# Side chains at the interface of a minibinder and a DUF4178 protein

The target is a DUF4178 domain-containing protein from Bacillota.

Target sequence: MREMIRNRNSITEYGLHDSRIKKITLADDHLVFTVDKVFHYSKSGEEQGFEAEVIFTRCHLEDCWVLVYDGVLSEEKFSGQRIAMQDFIQQYNHQEFEIITELHNGYSTFFVGWLWKNKIPVSAQVEIFNFGEMIIRIGQQFF

Starting minibinder sequence: GEPVFAYVTTKVAGEEFEFVVVSEVESPPISEATEEDRELAKRVGRELVEEVLRIIEAEKRRRQ

Predicted starting complex, target first:
Amino acid sequence: MREMIRNRNSITEYGLHDSRIKKITLADDHLVFTVDKVFHYSKSGEEQGFEAEVIFTRCHLEDCWVLVYDGVLSEEKFSGQRIAMQDFIQQYNHQEFEIITELHNGYSTFFVGWLWKNKIPVSAQVEIFNFGEMIIRIGQQFF
Amino acid sequence: GEPVFAYVTTKVAGEEFEFVVVSEVESPPISEATEEDRELAKRVGRELVEEVLRIIEAEKRRRQ
């Protein structure tokens, strides 16, 4: 496996949109997301997919949240449930988070997409703030 | 402080759509941030997501 630091203040060669978060674990102060794949686009525009983990180092779970909406995301007002990441991790089984949009700045990452529970999707948002890096551990190539 | 940038990547109609949004709010480097700065940054981040979603929705309508 190879590790790279995802610079959250720039464009990157790797993307997580359309990836699904399969597993969420906390190892010391590292928040670890096992995703089904990470995408890389070659210079010719060819899409490549890899096994991956996404790691947020020096992560304080009290700074992380999951917002789950009552239905499809509205343009006007939030209506739903705000869940602390610690609680979300304990409840994360038979679920997948499908990342549609990544938003990054220097110390935070927001994943916006679909939380799939029992084959029923709801709009949801993962909010991550950490004092360290965002690391992508890249494994076997799928395609 | 410096303006807060949000670097956004998504797909619209199967194509990559990337853009940058700039916040009106400035923040210090994370190493210098107080608890108040961190809470503000989280609030600003949520506001940026709302703007980002509006931009993505507008692009979807344009491509229809």

All structures and binding outcomes here are computed predictions, and none comes from an experiment.

## The binder's loop and first strand

The first candidate carries S27F and ranks about the same as the starting design, which serves as the template until a variant outranks it. In a binder loop, S27 only grazes target Y107, whereas phenylalanine rests against it. Bringing two aromatic side chains together is often favorable, but here the added contact brings no evident benefit, and serine stays.

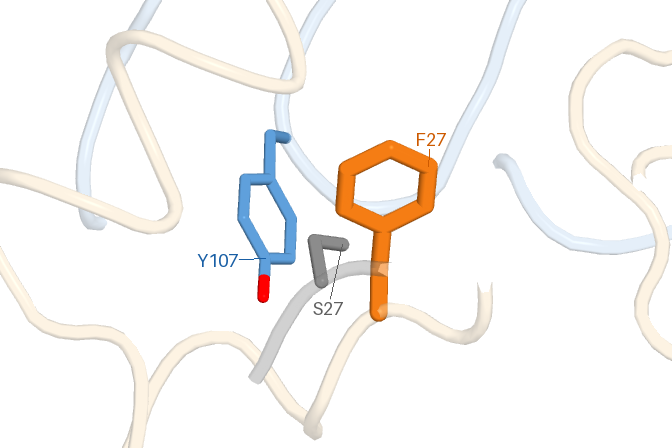
S27F beside target Y107, with the old side chain in gray, the new one in orange and target residues in blue. In every panel, a dashed line is a polar contact in that particular model; some don't hold up in repeat predictions, and the text doesn't count them.

With Y7H, in the binder's first strand, predicted affinity is essentially unchanged. Tyrosine lies against target N9 and S10 and hydrogen-bonds to the N9 backbone. Histidine gives up that bond and touches target S10 and I11. Both residues make a backbone-to-backbone hydrogen bond with target H104, an interaction that needs no particular side chain.

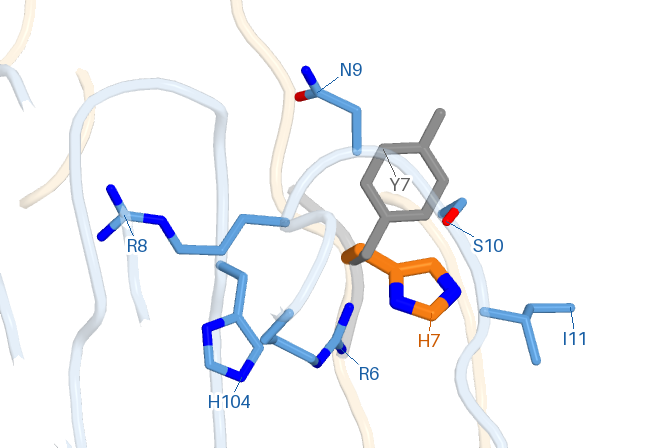
Y7H among target N9, S10, I11 and H104.

Y7F also ranks level with the template. Removing the hydroxyl removes the bond to target N9, while the ring contacts target N9, S10 and I11 and the backbone bond to H104 persists. Together, the two substitutions suggest that the hydroxyl's hydrogen bond is dispensable. The template keeps Y7.

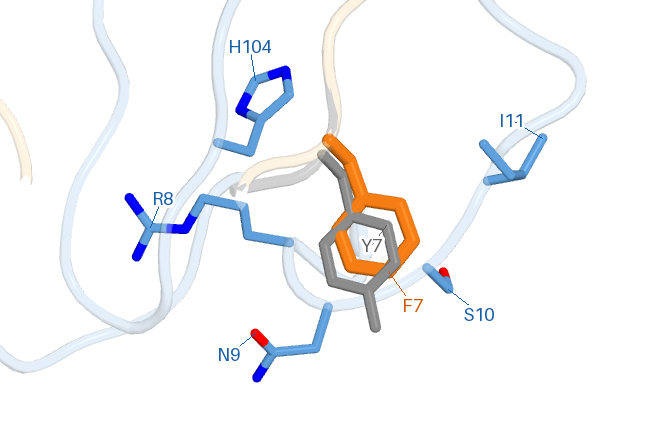
Y7F with target R8, N9, S10, I11 and H104.

## The helix and second strand

In the binder's helix, R38V makes no real difference to predicted binding. The long arginine side chain lies along target F129 and F131, while valine reaches only F129. Arginine can cover aromatic rings with its methylenes and flat guanidinium group, but that coverage seems to be worth little here.

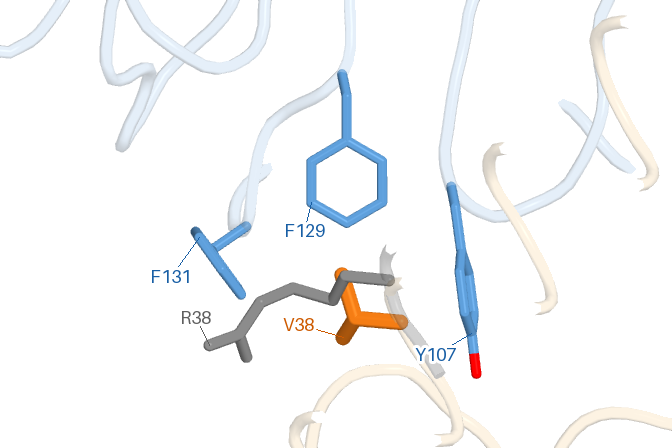
R38V near target Y107, F129 and F131.

The candidate with E18M, in the second strand, is neither a better nor a poorer predicted binder. Glutamate hardly reaches target I11, and methionine settles against it, a reasonable pairing of nonpolar groups. Elsewhere, binder V4 loses contact with target N105. The two changes may offset each other, or both may be minor.

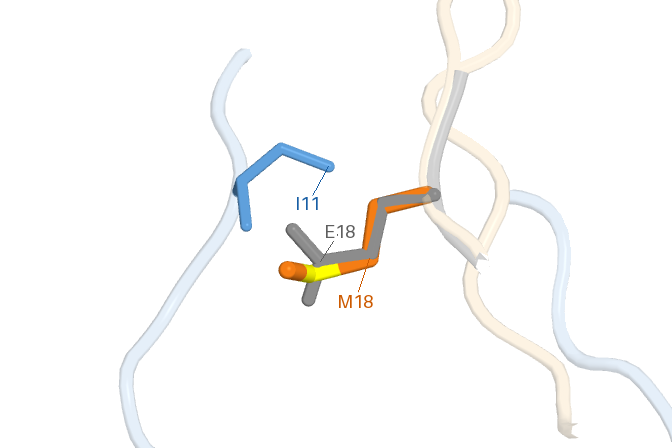
E18M next to target I11.

Shortening the helix residue at position 38 further, with R38A, again leaves the ranking about where it was. Alanine makes only glancing contact with target F129 and F131. Since arginine, valine and alanine perform alike, this side chain probably contributes little. A contact between binder K42 and target F129 appears in every candidate so far, so it is not specific to any one substitution.

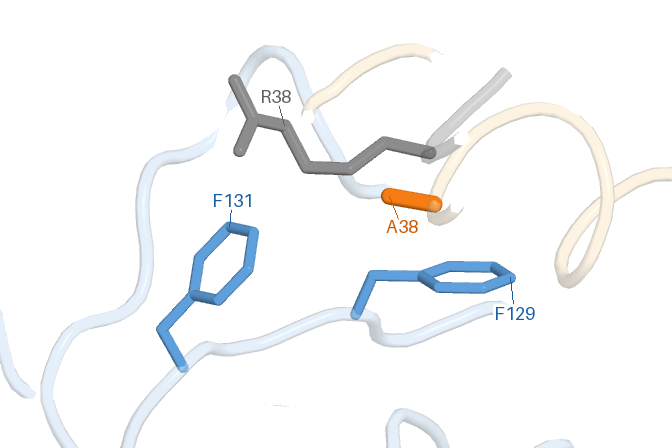
R38A opposite target F129 and F131.

## Around the target's strands

T10H, in the first strand, is predicted to bind worse. Threonine fits against target T101 and forms hydrogen bonds with both T101 and the backbone of target I100. A larger imidazole ring may be unable to reproduce this compact arrangement. The variant cannot be placed reliably on the target, however, so that inference rests on the threonine contacts alone. T10 is retained.

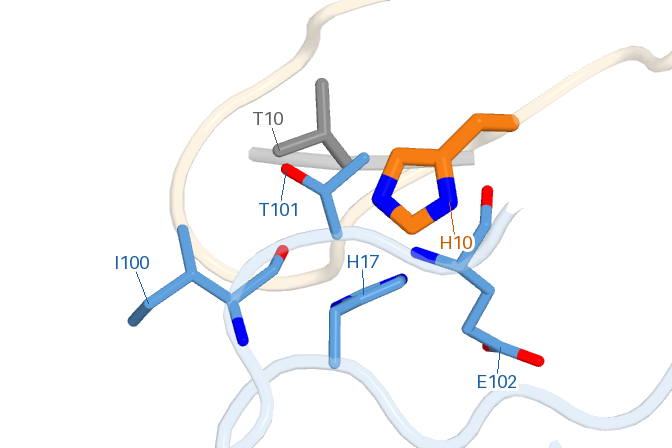
T10H laid onto the template's pose, with target H17, I100, T101 and E102.

Predicted affinity also falls with the helix substitution K42R. Lysine forms a salt bridge with target D63, but the arginine variant's binding geometry is too uncertain to assign contacts. Because the positive charge is conserved, the length or shape of the side chain probably matters as well. Even a conservative exchange can be costly, and the template keeps lysine.

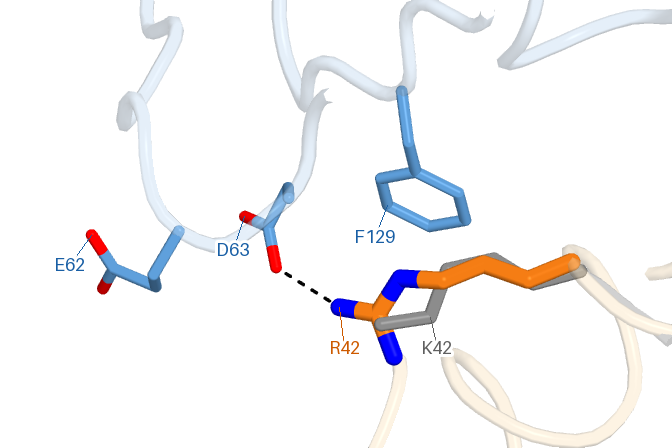
K42R with target E62, D63 and F129.

A6M, in the first strand, gives a better predicted binder. Alanine touches only target L103, while methionine extends to H104 and F110 as well. Its flexible, nonpolar chain plausibly covers hydrophobic surface on L103 and F110 that a methyl group leaves open. Binder T9 also gains contact with target E102, and the familiar contact between binder K42 and target F129 appears. This candidate becomes the template.

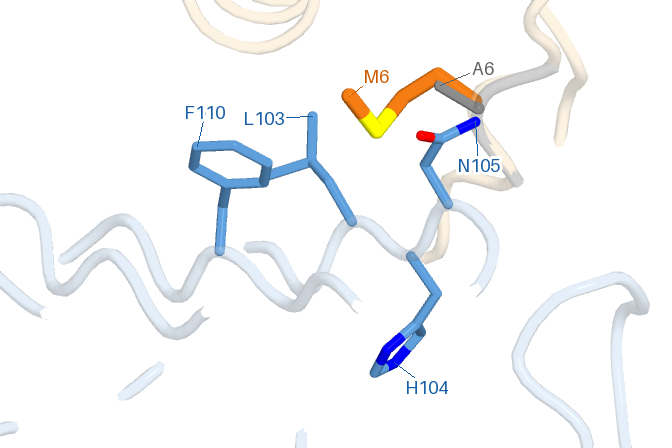
A6M among target L103, H104, N105 and F110.

On the template containing M6, the helix substitution A41G ranks about the same. Alanine only brushes target F129, and glycine has no consistent contact with the target. Binder E16 also loses its hydrogen bond and contact with target Y41. Neither these interactions nor the alanine methyl appears essential, but there is no gain to carry forward.

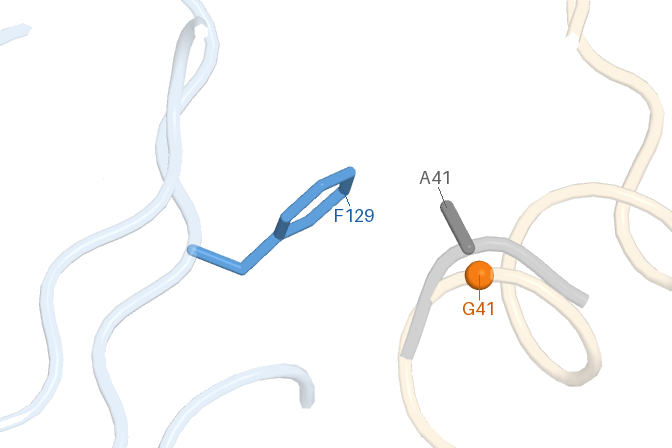
A41G near target F129.

Predicted affinity holds steady with E18D in the second strand. In this template the glutamate does lie against target I11, and aspartate keeps that contact despite being one methylene shorter. Taken with the methionine candidate, this suggests a position tolerant of both length and charge. E18 stays.

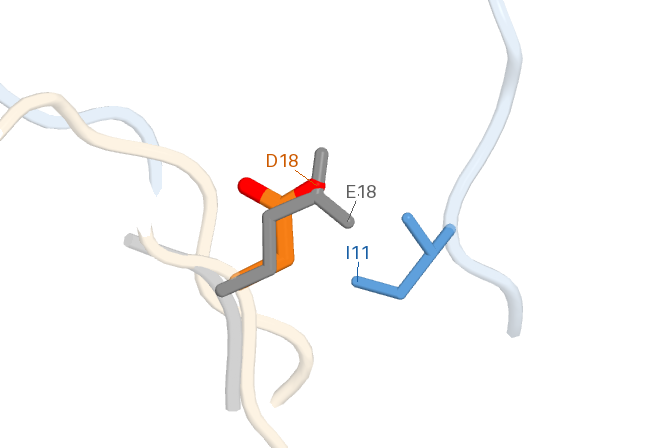
E18D beside target I11.

## The two ends of the first strand

With V4L, in the loop leading into the first strand, predicted affinity rises sharply. Valine scarcely meets target N105 in the template, whereas leucine contacts both N105 and Y107. Binder loop residues S27 and A33 also come against target Y107, although binder E16 loses its hydrogen bond to target Y41.

Leucine branches one carbon farther from the backbone than valine does. That reach may help several binder residues close around the target tyrosine, and such enclosure could matter more than the single added contact seen with S27F. L4 joins M6 in the template.

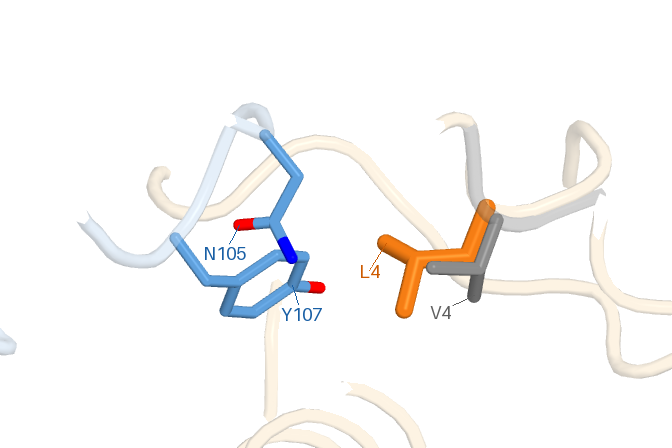
V4L with target N105 and Y107.

At the other end of the strand, K11Y ranks on a par with the new template. Lysine touches target H17 and forms salt bridges with target D18 and E47. Tyrosine trades those bridges for a hydrogen bond to H17 and contact with H17 and D18. The exchange may be roughly even, since the cost of taking charged groups out of water offsets much of their attraction. K11 remains.

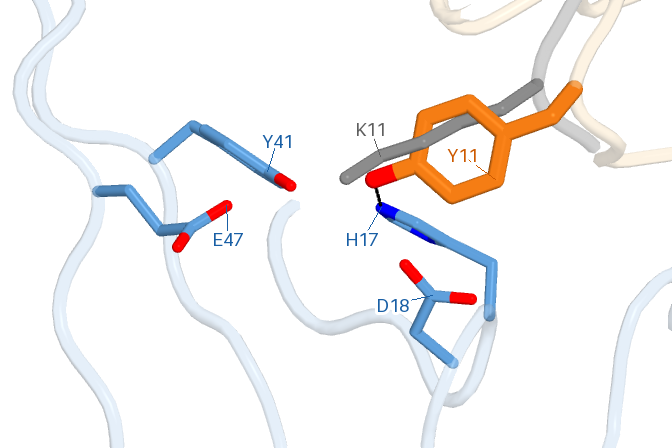
K11Y among target H17, D18, Y41 and E47.

The candidate with F5K, early in the first strand, is predicted to bind better. Both phenylalanine and lysine make only marginal contact with target H104 and N105, so direct contacts do not explain the result. Elsewhere, binder M6 adds target N105, binder E16 regains its hydrogen bond to target Y41, and binder K42 sits less snugly against target D63. Lysine may simply suit a position off the interface better than a hydrophobic ring does. The template now carries L4, K5 and M6.

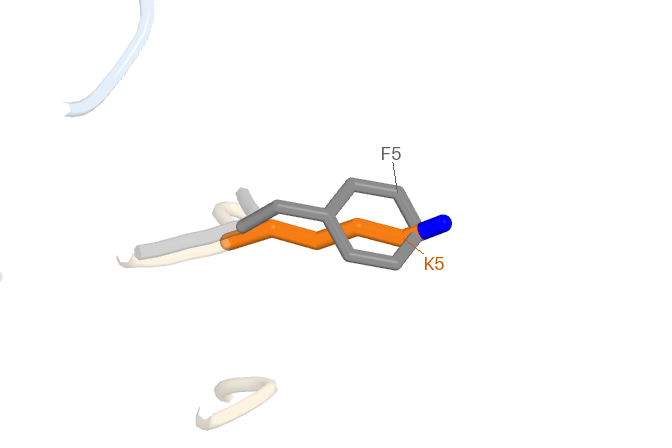
F5K, with no target residue close enough to be drawn.

## The helix face and the patch around target H17

A41F, in the helix, makes a far poorer predicted binder. Alanine now rests against target Y107, and so does phenylalanine. However, binder A33 loses contact with Y107 and binder M6 with target N105, while binder K42 regains close contact with target D63. The large ring probably crowds the arrangement around the target tyrosine. This reading fits the tolerance of glycine on an earlier template, and alanine is kept.

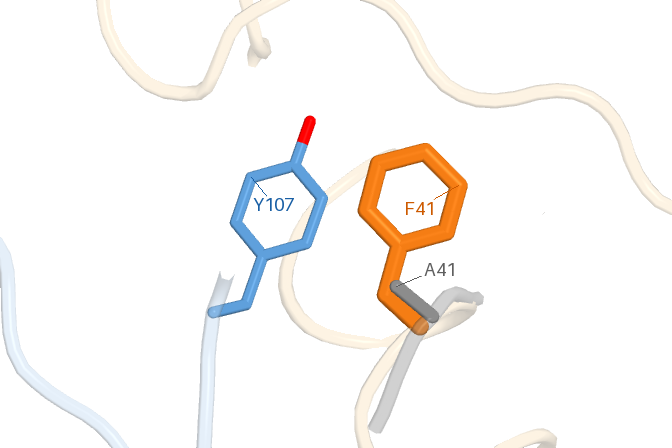
A41F next to target Y107.

Farther along the helix, R46H leaves predicted affinity much as it was. Arginine makes a salt bridge with target E127 but also lies near the positive charge of target R82. Histidine hydrogen-bonds to E127 and touches both it and target F110. Relief from repulsion and the new contacts may balance the lost salt bridge. The template retains R46.

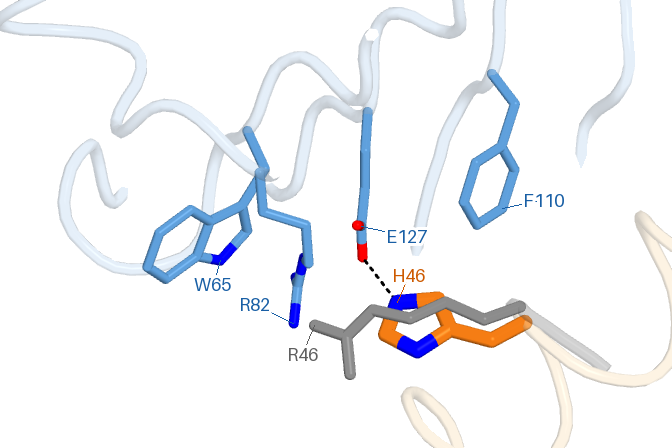
R46H among target W65, R82, F110 and E127.

The ranking hardly moves with E16L in the second strand. Glutamate lies against target H17 and Y41 and hydrogen-bonds to both, while leucine keeps the surface contact without either bond. Covering these rings with a nonpolar group apparently serves about as well as bonding to them. The substitution is not adopted.

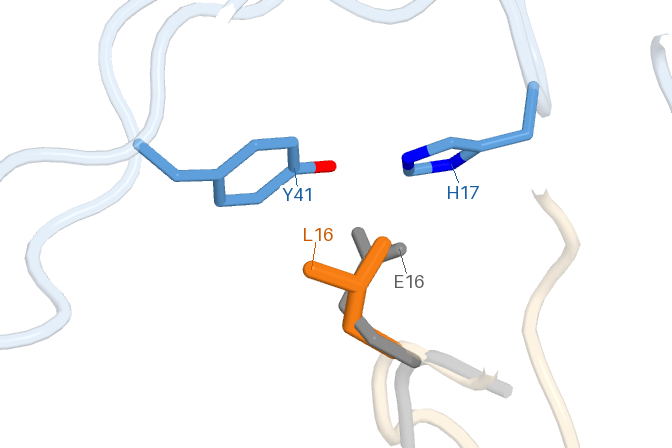
E16L with target H17 and Y41.

V52A, in the helix, is predicted to bind about as well as the template. Valine contacts target L103, which alanine only just reaches. Binder M6, V8 and V49 also cover that leucine in the template, which may explain why trimming this neighbor costs so little. V52 stays.

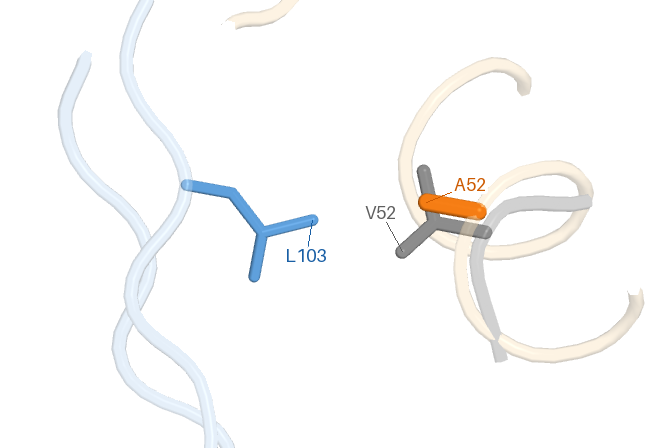
V52A beside target L103.

T9R, in the first strand, yields no appreciable change in predicted affinity. Threonine touches target H17 and E102 and shares a backbone hydrogen bond with E102. Arginine keeps all of this and adds a salt bridge to E102, contacts with target I11 and G15, and hydrogen bonds to target T12 and the backbones of T12 and Y14. Binder I30 also meets target R8, and binder R46 meets target F110. These contacts do not account for the level ranking, though the cost of immobilizing and desolvating arginine might cancel their benefit. T9 is kept.

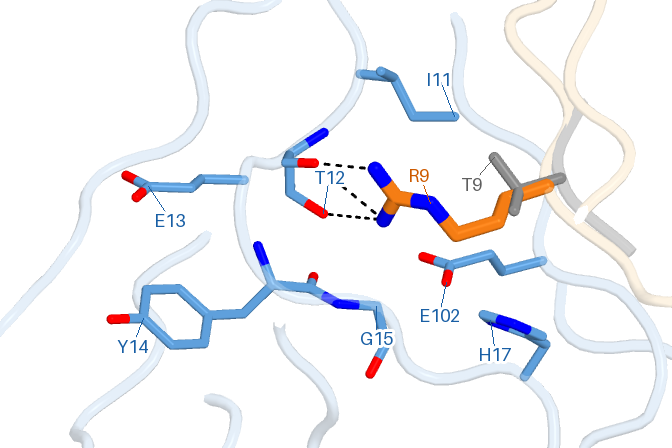
T9R among target I11, T12, Y14, G15, H17 and E102.

## The whole interface

The best design combines V4L, F5K and A6M, and it ranks far better than the starting design.

Its sequence: GEPLKMYVTTKVAGEEFEFVVVSEVESPPISEATEEDRELAKRVGRELVEEVLRIIEAEKRRRQ

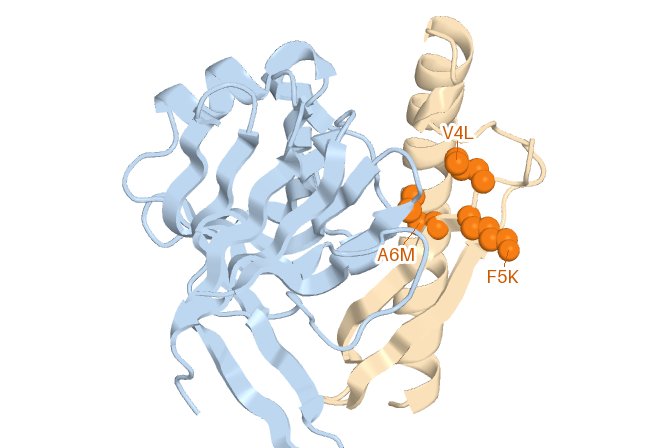
The final complex, with the target in pale blue, the binder in pale orange and the side chains that differ from the start as orange spheres.

The predictions favor a binder whose first strand pairs its backbone with target E102 and H104, while its helix lays V49 and L53 over the nonpolar surface of target L103, F110, V112 and F78. Those two helix residues are not varied, so their role is inferred from the modelled structure alone.

The clearest preferences are for nonpolar side chains with enough reach: leucine at binder position 4, against target N105 and Y107, and methionine at position 6, against target L103 and F110. Lysine is favored over phenylalanine at position 5, for reasons the contacts leave open. Among the polar residues, the predictions support keeping binder T10, which bonds to target I100 and T101, and binder K42, which pairs with target D63. Binder position 41, beside target Y107, is best kept small.

The substitutions to avoid are histidine at 10, arginine at 42 and, above all, a bulky phenylalanine at 41. Binder positions 7, 9, 11, 16, 18, 27, 38, 46 and 52 each tolerate the replacements tried, and extra contacts there are not enough by themselves to raise predicted affinity.